# A modelled minibinder interface on ferrous iron transport protein A

## The target surface

The binder covers a mixed patch of the target: a short helical stretch rich in positive charge, an exposed strand edge, and a shallow nonpolar area beside it. The target is ferrous iron transport protein A from an Anaerolineales bacterium, possibly one domain of it, and the binder is a 66-residue minibinder. All structures here are computational predictions, and every outcome is a judgement from those models and their interface scores, not a laboratory measurement.

Target sequence: MWKNYGSGGGNGRLPPINRMKISLNNLQPGDVAQITAIDTQNSARLDKLASLGLVPGSLIRLQQRRPAYVVRVGETQLSLDDAVAREILVQPIAEQ

Starting binder sequence: QPEYETIYEDEKTGIVYLRDKKTNKPVQKAIGGSKKEREALASLMERWPNMSAEEIKAEIKRILNQ

The two are predicted to dock like this:
Amino acid sequence: MWKNYGSGGGNGRLPPINRMKISLNNLQPGDVAQITAIDTQNSARLDKLASLGLVPGSLIRLQQRRPAYVVRVGETQLSLDDAVAREILVQPIAEQ
Amino acid sequence: QPEYETIYEDEKTGIVYLRDKKTNKPVQKAIGGSKKEREALASLMERWPNMSAEEIKAEIKRILNQ
């Protein structure tokens, strides 16, 4: 069996159980997910997205899918095309 | 449910600039980029409701390609 840090529960470390990784374009309006990776070779795109808060670990909420992917990250609302939405990998947040 | 229209897609970054079809106001705020870009986008977005979609697109291209 794997070990992890071995501390008891209740410590403030939250074990996320949802291990499914999908891209942002597969979310439905209202969904919240955590960004796990941005899968692109374009460093200028990565830098721009990072400047807007789209980095691994950030929470992202999908608001609309049409005509573009309207998302909220922190207090920032922005809209992304389909190509970028397919490159942003996320882990959906379970209910609760 | 808001209805938006696409004014400009910045294919380098994947950022899309939308306008609300009913109010002609911008959907996104002037975010990211350099301070000069943000200030120029903010100024444009104040004029946005009084401009045609083609005029807005041209100004976005000019600002982002500086």

On the target, Arg45 and Lys48 supply the positive charge, with Ser51 and Leu52 further along the helical region. The strand edge runs from Gln77 to Leu80, with Asp81 just beyond it. Pro67, Ala68 and Val70 form much of the nonpolar area, and Gln64 lies at its polar margin.

In the starting model, the binder's second strand lies along that edge. Gly14 and Val16 form backbone-to-backbone hydrogen bonds with Asp81 and Ser79, while the side chains of Val16 and Leu18 cover nonpolar target surface. Tyr4, on the binder's first strand, rests against Gln64, Pro67 and Val70.

## The 32 loop and the first strand

The first step makes Asn24Gly/Gly32Ala. Both residues are in binder loops. Asn24 has no lasting contact with the target, and Gly32 only grazes Lys48, Ser51 and Leu52. The double mutant outperforms the starting design in silico and becomes the current lead. Ala32 now sits against Ser51 and Leu52, and its backbone hydrogen-bonds to Lys48; Gly24 still touches nothing. The added methyl group at 32 probably helps by giving Leu52 a small nonpolar partner, though the two mutations are not separated.

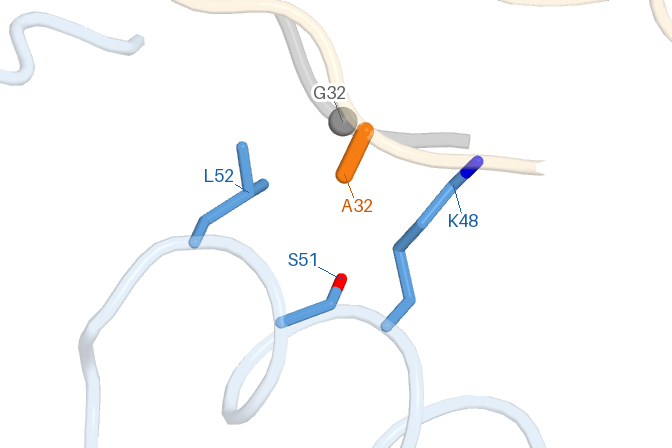
Close-up of Gly32Ala, with the old side chain gray, the new one orange and target residues Lys48, Ser51 and Leu52 blue. Throughout, dashed lines are the polar contacts of just the one model drawn; the description keeps to bonds found in a majority of the models.

Next comes Glu9His/Ile56Val. Glu9 is on the first strand and Ile56 on the second helix, and neither has a steady target partner. The pair underperforms the current lead in silico, so the lead stands. His9 does gain a hydrogen bond and side-chain contact with Asp81, whereas Val56 remains uninvolved and Val16 loses its contact with Leu80. That loss may offset the gain, but the model does not show which mutation is responsible.

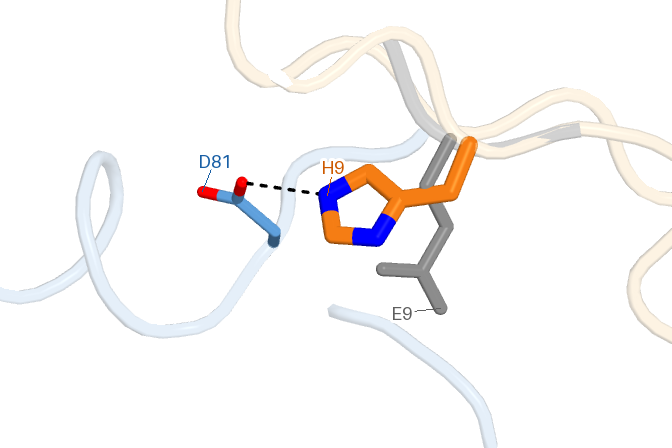
Close-up of Glu9His beside target residue Asp81.

A four-part step follows: Pro2Ala/Tyr4Phe/Val27Ile/Ala32Pro. Pro2 lightly brushes Gln64, and Tyr4 covers Gln64, Pro67 and Val70. Val27 lies against Val70 and Gln77, with a backbone hydrogen bond to Gln77, and Ala32 makes the contacts described above. The combination underperforms by a large margin in silico and is not carried forward. Phe4 no longer reaches Val70, Ile27 keeps its backbone bond but not its packing against Gln77, and Pro32 has no hydrogen bond to Lys48. Contacts from Ile15 and Glu37 to Lys48 disappear as well. Weaker engagement of Lys48 is a plausible cause, but no single mutation can be blamed.

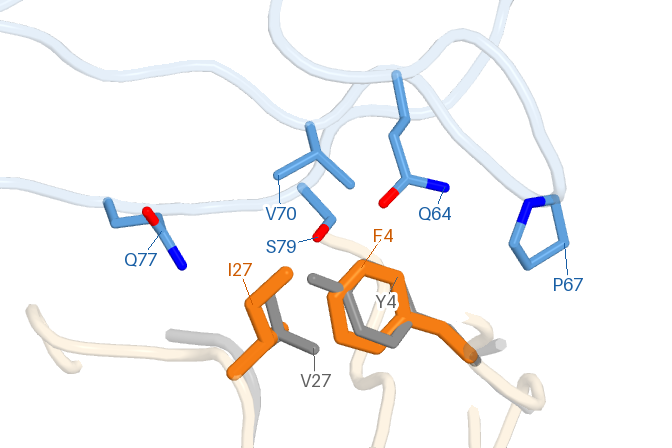
Close-up of Tyr4Phe and Val27Ile, with target residues Gln64, Pro67, Val70, Gln77 and Ser79.

Asn50Thr is tested alone, at a binder loop position with no lasting target contact. It performs on a par with the current lead in silico, and the lead is kept. Thr50 is equally detached from the target. The modelled salt bridge between binder Glu37 and target Lys48 vanishes, yet the prediction hardly moves, which suggests that this bridge alone does not decide the outcome.

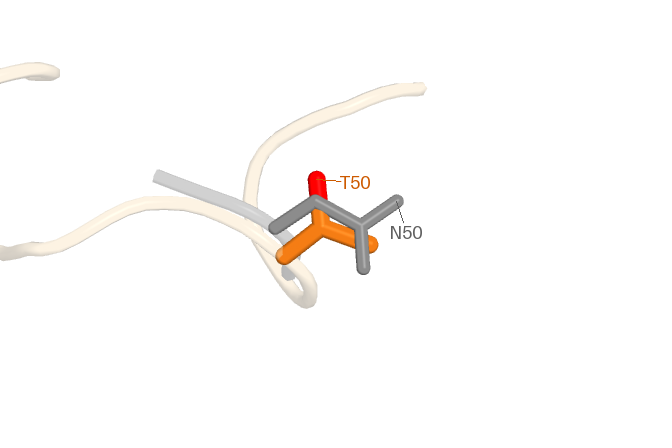
Close-up of Asn50Thr, where no target residue is close enough to be drawn.

## The charged turn and the strand edge

The step Glu11Arg/Thr13Val/Leu18Val/Glu37Gln spans the loop before the second strand, the strand itself and the first helix. Glu11 hydrogen-bonds to Arg45 through its backbone, Thr13 rests on Lys48, Leu18 covers Pro67, Ala68 and Ser79, and Glu37 forms a salt bridge with Lys48. The variant underperforms by far in silico, leaving the lead unchanged. The prediction no longer places the binder reliably, so new contacts cannot be read. Putting a positive Arg11 near the target's own Arg45 may contribute through repulsion, although three other mutations accompany it.

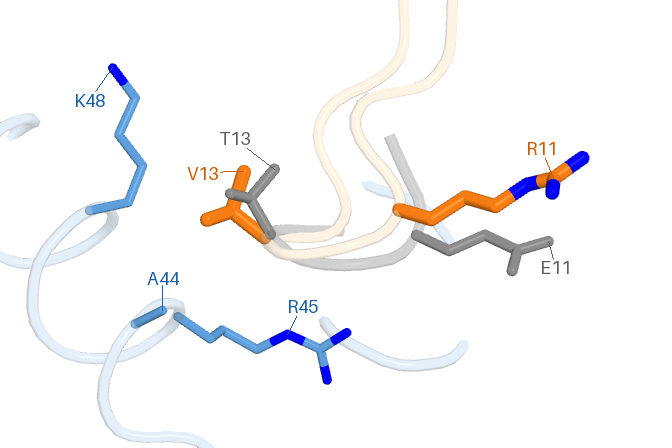
Close-up of Thr13Val and Glu11Arg, with target residues Ala44, Arg45 and Lys48.

Gly14Leu/Lys29Ser alters two places where backbones meet. Gly14 pairs with Asp81; Lys29, in a loop, pairs with Gln77 and also lies against it. In silico, the double mutant falls far short of the current lead and is dropped. Its placement on the target is too uncertain to interpret. Leucine's bulk, where glycine had no side chain, could disturb the close approach to Asp81, but the Lys29 change is an equally open candidate.

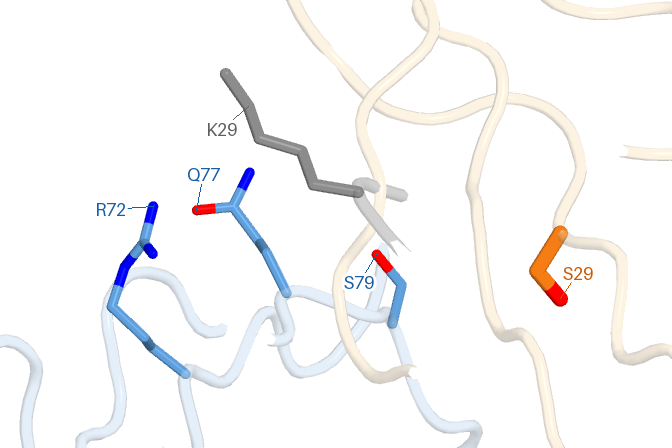
Close-up of Lys29Ser, the variant laid onto the earlier design's pose, with target residues Arg72, Gln77 and Ser79.

Glu9His returns, this time with Arg62Lys on the second helix. Neither original residue has a steady target contact. The result matches the current lead in silico, which therefore remains in place. His9 again bonds to and rests against Asp81, and Lys62 stays clear of the target. An added polar contact at the edge of the interface evidently need not improve the prediction, perhaps because it adds little to the backbone bond already made to Asp81.

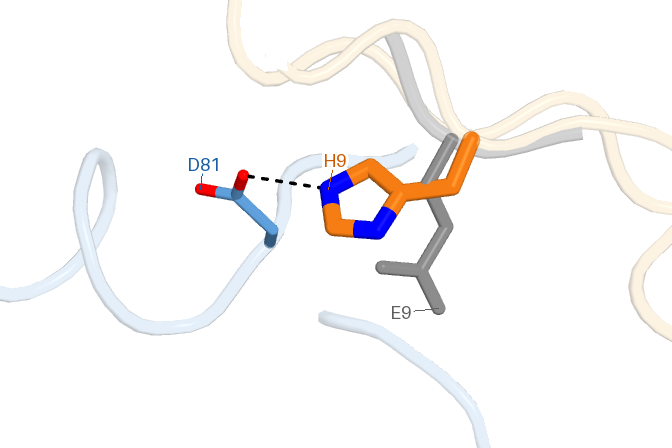
Close-up of Glu9His in the second pairing, beside target residue Asp81.

Ile15Ala/Lys29His goes back to the strand edge. Ile15 lies against Lys48, and Lys29 has the backbone and side-chain contacts with Gln77 already noted. This variant underperforms in silico, again by a wide margin, and the lead persists. There is no dependable pose from which to read Ala15 or His29. Alanine offers much less nonpolar surface than isoleucine, a likely loss beside the long side chain of Lys48, but its share of the effect is not isolated.

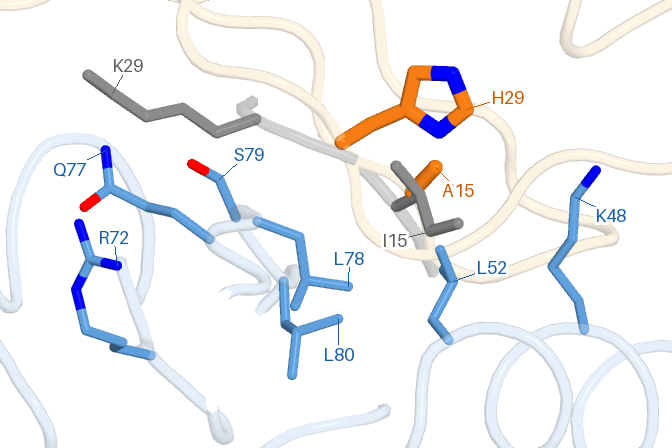
Close-up of Lys29His and Ile15Ala, the variant laid onto the earlier design's pose, with target residues Lys48, Leu52, Arg72, Gln77, Leu78, Ser79 and Leu80.

## The nonpolar face of the second strand

Here the step is Lys12Asn/Val16Met/Leu18Ile/Ala30Ser. Lys12 makes backbone hydrogen bonds to Asn42 and Arg45. Val16 covers Ala68, Ser79, Leu80 and Asp81 while pairing with Ser79, Leu18 sits on Pro67, Ala68 and Ser79, and Ala30 touches Thr76. The quadruple mutant greatly underperforms in silico and is set aside. The model loses confidence in how the partners dock. Changed side-chain shape at 16 and 18 may spoil the fit, even though both replacements are nonpolar; the other two mutations leave this unresolved.

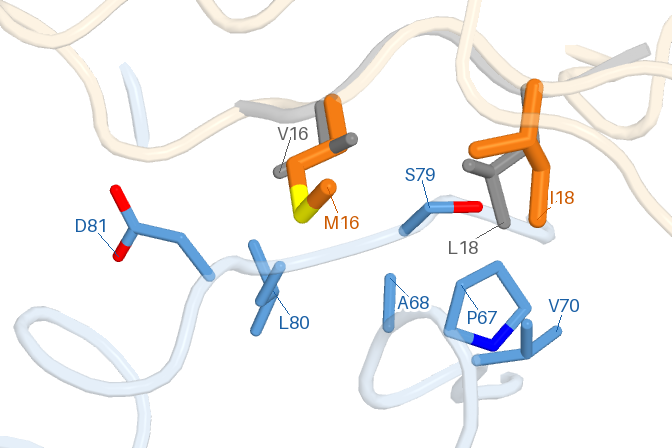
Close-up of Val16Met and Leu18Ile, with target residues Pro67, Ala68, Val70, Ser79, Leu80 and Asp81.

Lys12Arg/Ile15Leu/Val16Pro/Ile31Val covers much of the same ground. Lys12, Ile15 and Val16 have the contacts already described, and Ile31 merely skims Leu52. Against the current lead, this set does far worse in silico, so nothing is carried over. No trustworthy arrangement emerges. Proline generally fits poorly within a paired strand, which makes Val16Pro a reasonable suspect, though not a proven one among four.

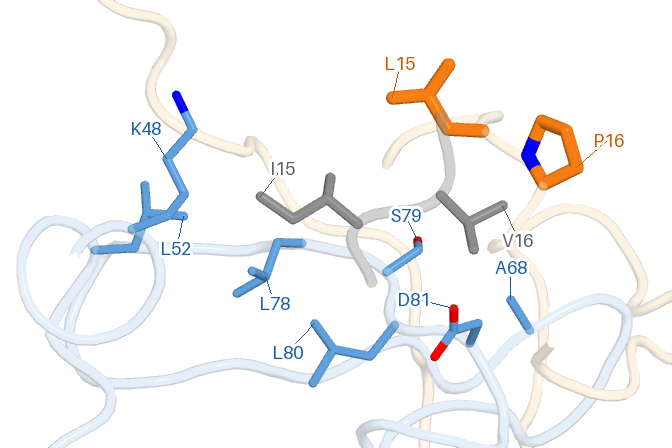
Close-up of Val16Pro and Ile15Leu, the variant laid onto the earlier design's pose, with target residues Lys48, Leu52, Ala68, Leu78, Ser79, Leu80 and Asp81.

With Val16Thr/Leu18Ala, only the two nonpolar strand positions change. Val16 spans Ala68 to Asp81, and Leu18 covers Pro67, Ala68 and Ser79. The pair is a distant second to the lead in silico, and the lead is retained. Its binding pose is unreliable. Threonine is close to valine in size but more polar, while alanine is much smaller than leucine, so a loss of nonpolar contact is the likely common thread.

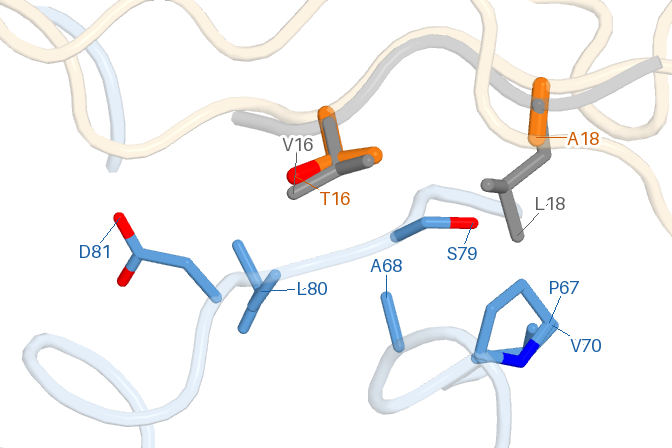
Close-up of Val16Thr and Leu18Ala, the variant laid onto the earlier design's pose, with target residues Pro67, Ala68, Val70, Ser79, Leu80 and Asp81.

Ile15Val/Lys29Tyr again joins the two positions near Lys48 and Gln77. Ile15 contacts Lys48; Lys29 pairs with Gln77 and lies against it. The variant strongly underperforms in silico and is rejected. This time some contacts can be read. Tyr29 keeps the backbone pairing but not the side-chain contact, Val15 leaves Lys48 and lightly meets Leu52 and Ser79, and Val27 separates from Val70. The shorter valine may be unable to maintain the Lys48 contact, but the Lys29 mutation clouds that reading.

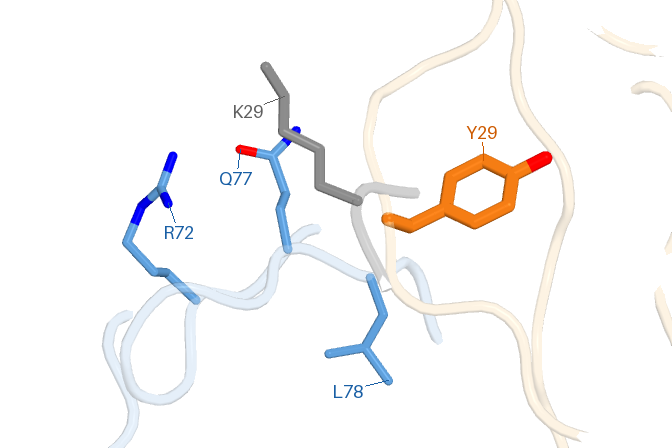
Close-up of Lys29Tyr, with target residues Arg72, Gln77 and Leu78.

Val16Tyr stands alone, replacing the valine that meets Ala68, Ser79, Leu80 and Asp81. On its own it underperforms the lead by a large margin in silico, and Val16 stays. The model no longer yields a credible pose. Because nothing else changes, the predicted penalty belongs to this mutation. The large aromatic ring is probably too bulky for a space that valine fills.

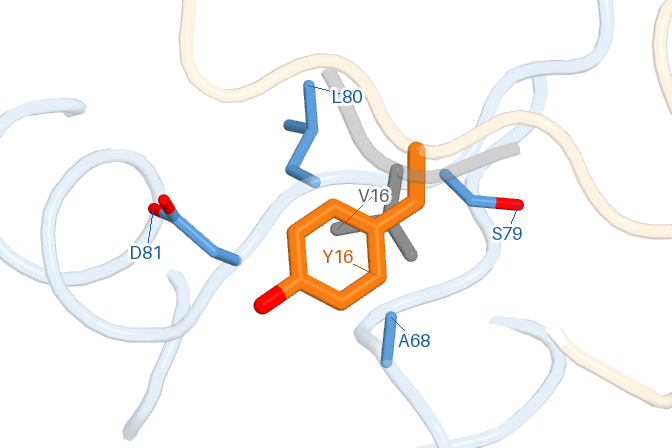
Close-up of Val16Tyr, with target residues Ala68, Ser79, Leu80 and Asp81.

Val16Tyr/Val27Thr adds a second change, in the loop where Val27 contacts Val70 and Gln77 and hydrogen-bonds to Gln77 through its backbone. It too lands far below the lead in silico and is discarded. Docking remains uncertain. Tyr16 is sufficient to account for the failure, so the step says little about Thr27.

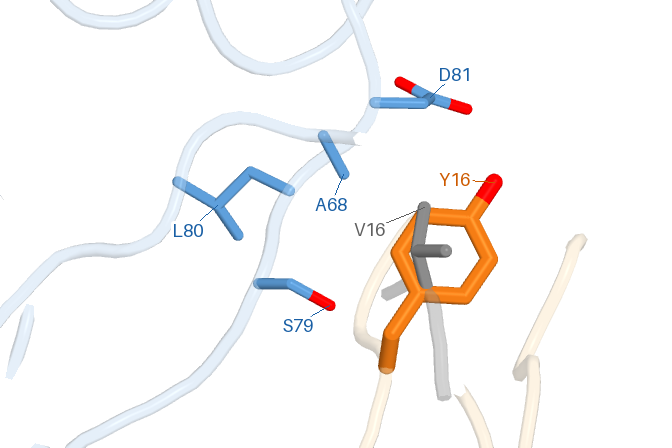
Close-up of Val16Tyr in the pairing with Val27Thr, with target residues Ala68, Ser79, Leu80 and Asp81.

## The entry loop and the first helix

Glu11Pro/Ile31Ala/Ser43Asp/Arg62Lys mixes loop and helix positions. Glu11 bonds to Arg45 through its backbone, Ile31 grazes Leu52, and Ser43 and Arg62 have no lasting target contacts. Together they outperform the previous design in silico, and all four enter the current lead. Pro11 keeps the backbone bond to Arg45, Thr13 gains another, and Ala31 still skims Leu52. Proline's rigidity may steady the loop facing Arg45, but the benefit cannot be assigned to one mutation.

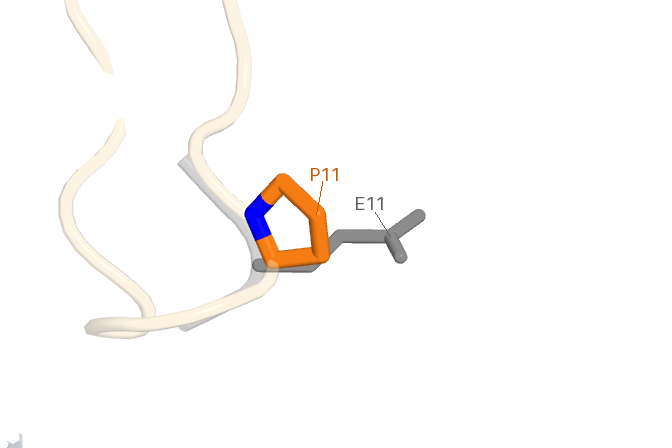
Close-up of Glu11Pro, where no target residue is close enough to be drawn.

Leu41Phe is a single mutation on the first helix, at a position without steady target contact. It outperforms the lead in silico and is carried forward. Phe41 does not touch the target either. Elsewhere, Thr13 now rests on Arg45 and Val27 shifts from Val70 to Leu78, while Pro11 loses its bond to Arg45 and Leu18 its contact with Ala68. These mixed changes do not explain the gain; an effect of the larger aromatic side chain within the binder is possible but not shown.

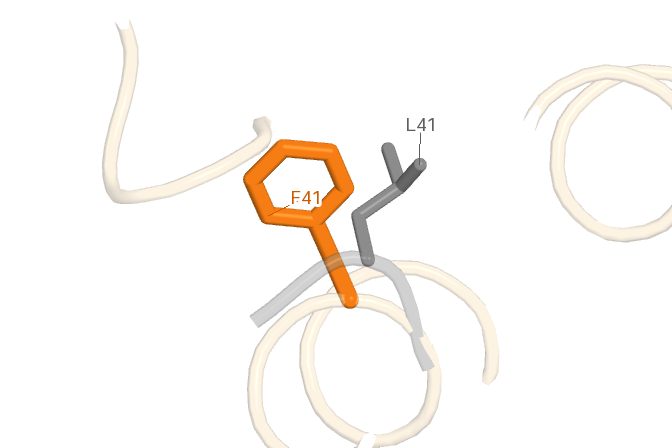
Close-up of Leu41Phe, where no target residue is close enough to be drawn.

## The amino terminus

Gln1Glu/Pro2Lys/Leu18Val/Glu37Val reaches from the binder's first residues to its first helix. Gln1 lies against Gln64, Pro2 hydrogen-bonds to Gln64 through its backbone, Leu18 covers Pro67 and Ser79, and Glu37 pairs with Lys48. The set underperforms severely in silico, so the lead is unaltered. Its contacts cannot be read with confidence. Valine at 18 offers less nonpolar surface and valine at 37 removes a charge opposite Lys48; either could matter, as could the changes at the terminus.

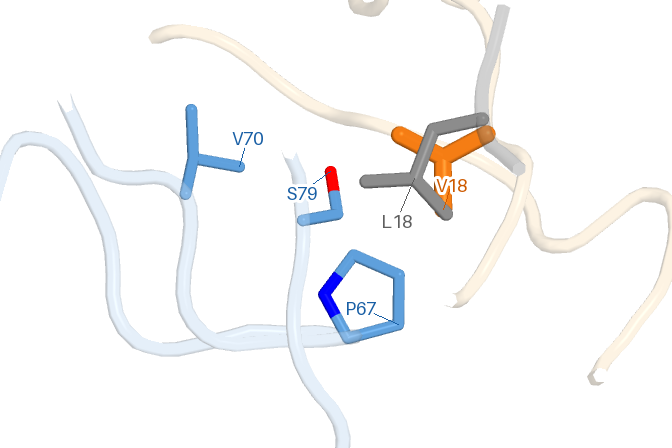
Close-up of Leu18Val, with target residues Pro67, Val70 and Ser79.

Gln1Val tests the first residue alone, where Gln1 rests against Gln64. The mutation leaves the design far behind the lead in silico, and Gln1 is kept. Val1 makes only slight contact with Gln64, and Val27 loses Leu78. A short nonpolar side chain is probably a poorer partner for polar Gln64, although the lost contacts look modest beside so large a predicted drop.

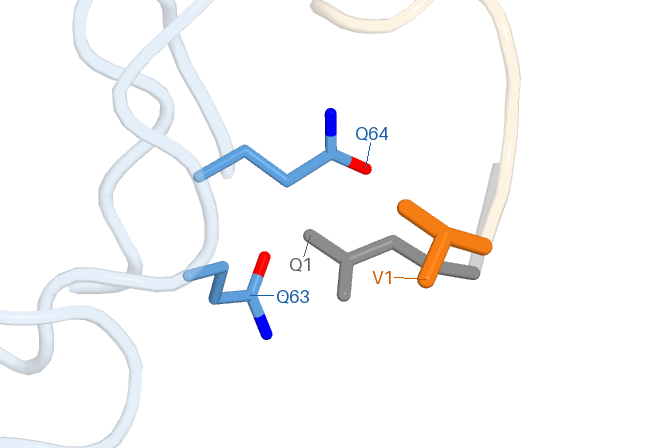
Close-up of Gln1Val, with target residues Gln63 and Gln64.

The best design overall is therefore the one reached with Leu41Phe. It carries Glu11Pro, Asn24Gly, Ile31Ala, Gly32Ala, Leu41Phe, Ser43Asp and Arg62Lys, and it far outperforms the starting design in silico.

Final binder sequence: QPEYETIYEDPKTGIVYLRDKKTGKPVQKAAAGSKKEREAFADLMERWPNMSAEEIKAEIKKILNQ

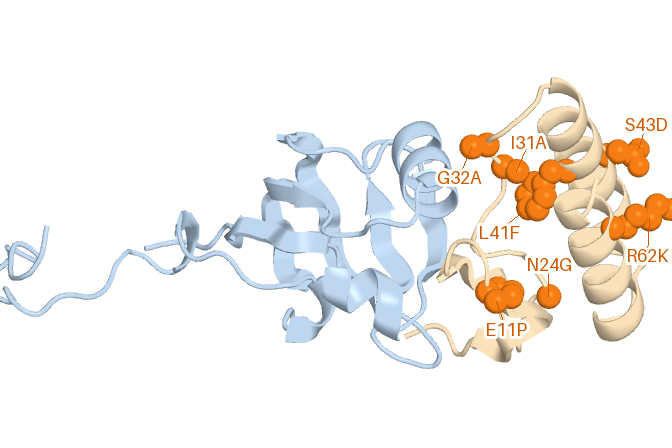
The whole final complex, with the target pale blue, the binder pale orange and the side chains that differ from the start shown as orange spheres.

## What this target wants from a binder

The predictions favor a binder strand laid along the target's Gln77 to Asp81 edge, with backbone bonds from Gly14 to Asp81 and from Val16 to Ser79. Position 16 carries the clearest requirement: a compact, nonpolar valine. Tyrosine fails there by itself, and methionine, proline and threonine all appear in failing combinations. Leucine at 18 and isoleucine at 15 also look worth keeping, since every set that replaces either one fares far worse, but neither position is tested alone. The same caution applies to Gly14 and Lys29.

At the margins, the predictions favor glutamine at position 1, beside Gln64; valine there is costly even as a single change. Alanine at 32 suits the small space near Ser51 and Leu52, while proline there belongs to a failing set. Near Arg45 and Lys48, added positive charge is best avoided as a precaution, and proline at 11 is compatible with improvement. Glu37 suits Lys48 by charge, yet its salt bridge can vanish from the model without a clear penalty.

Two further lessons concern contacts themselves. Histidine at 9 reaches Asp81 in both of its trials without bringing an improvement, whereas phenylalanine at 41 improves the prediction without touching the target. The models therefore favor protecting the central strand first, and judging a mutation by the whole complex rather than by the number of contacts it adds.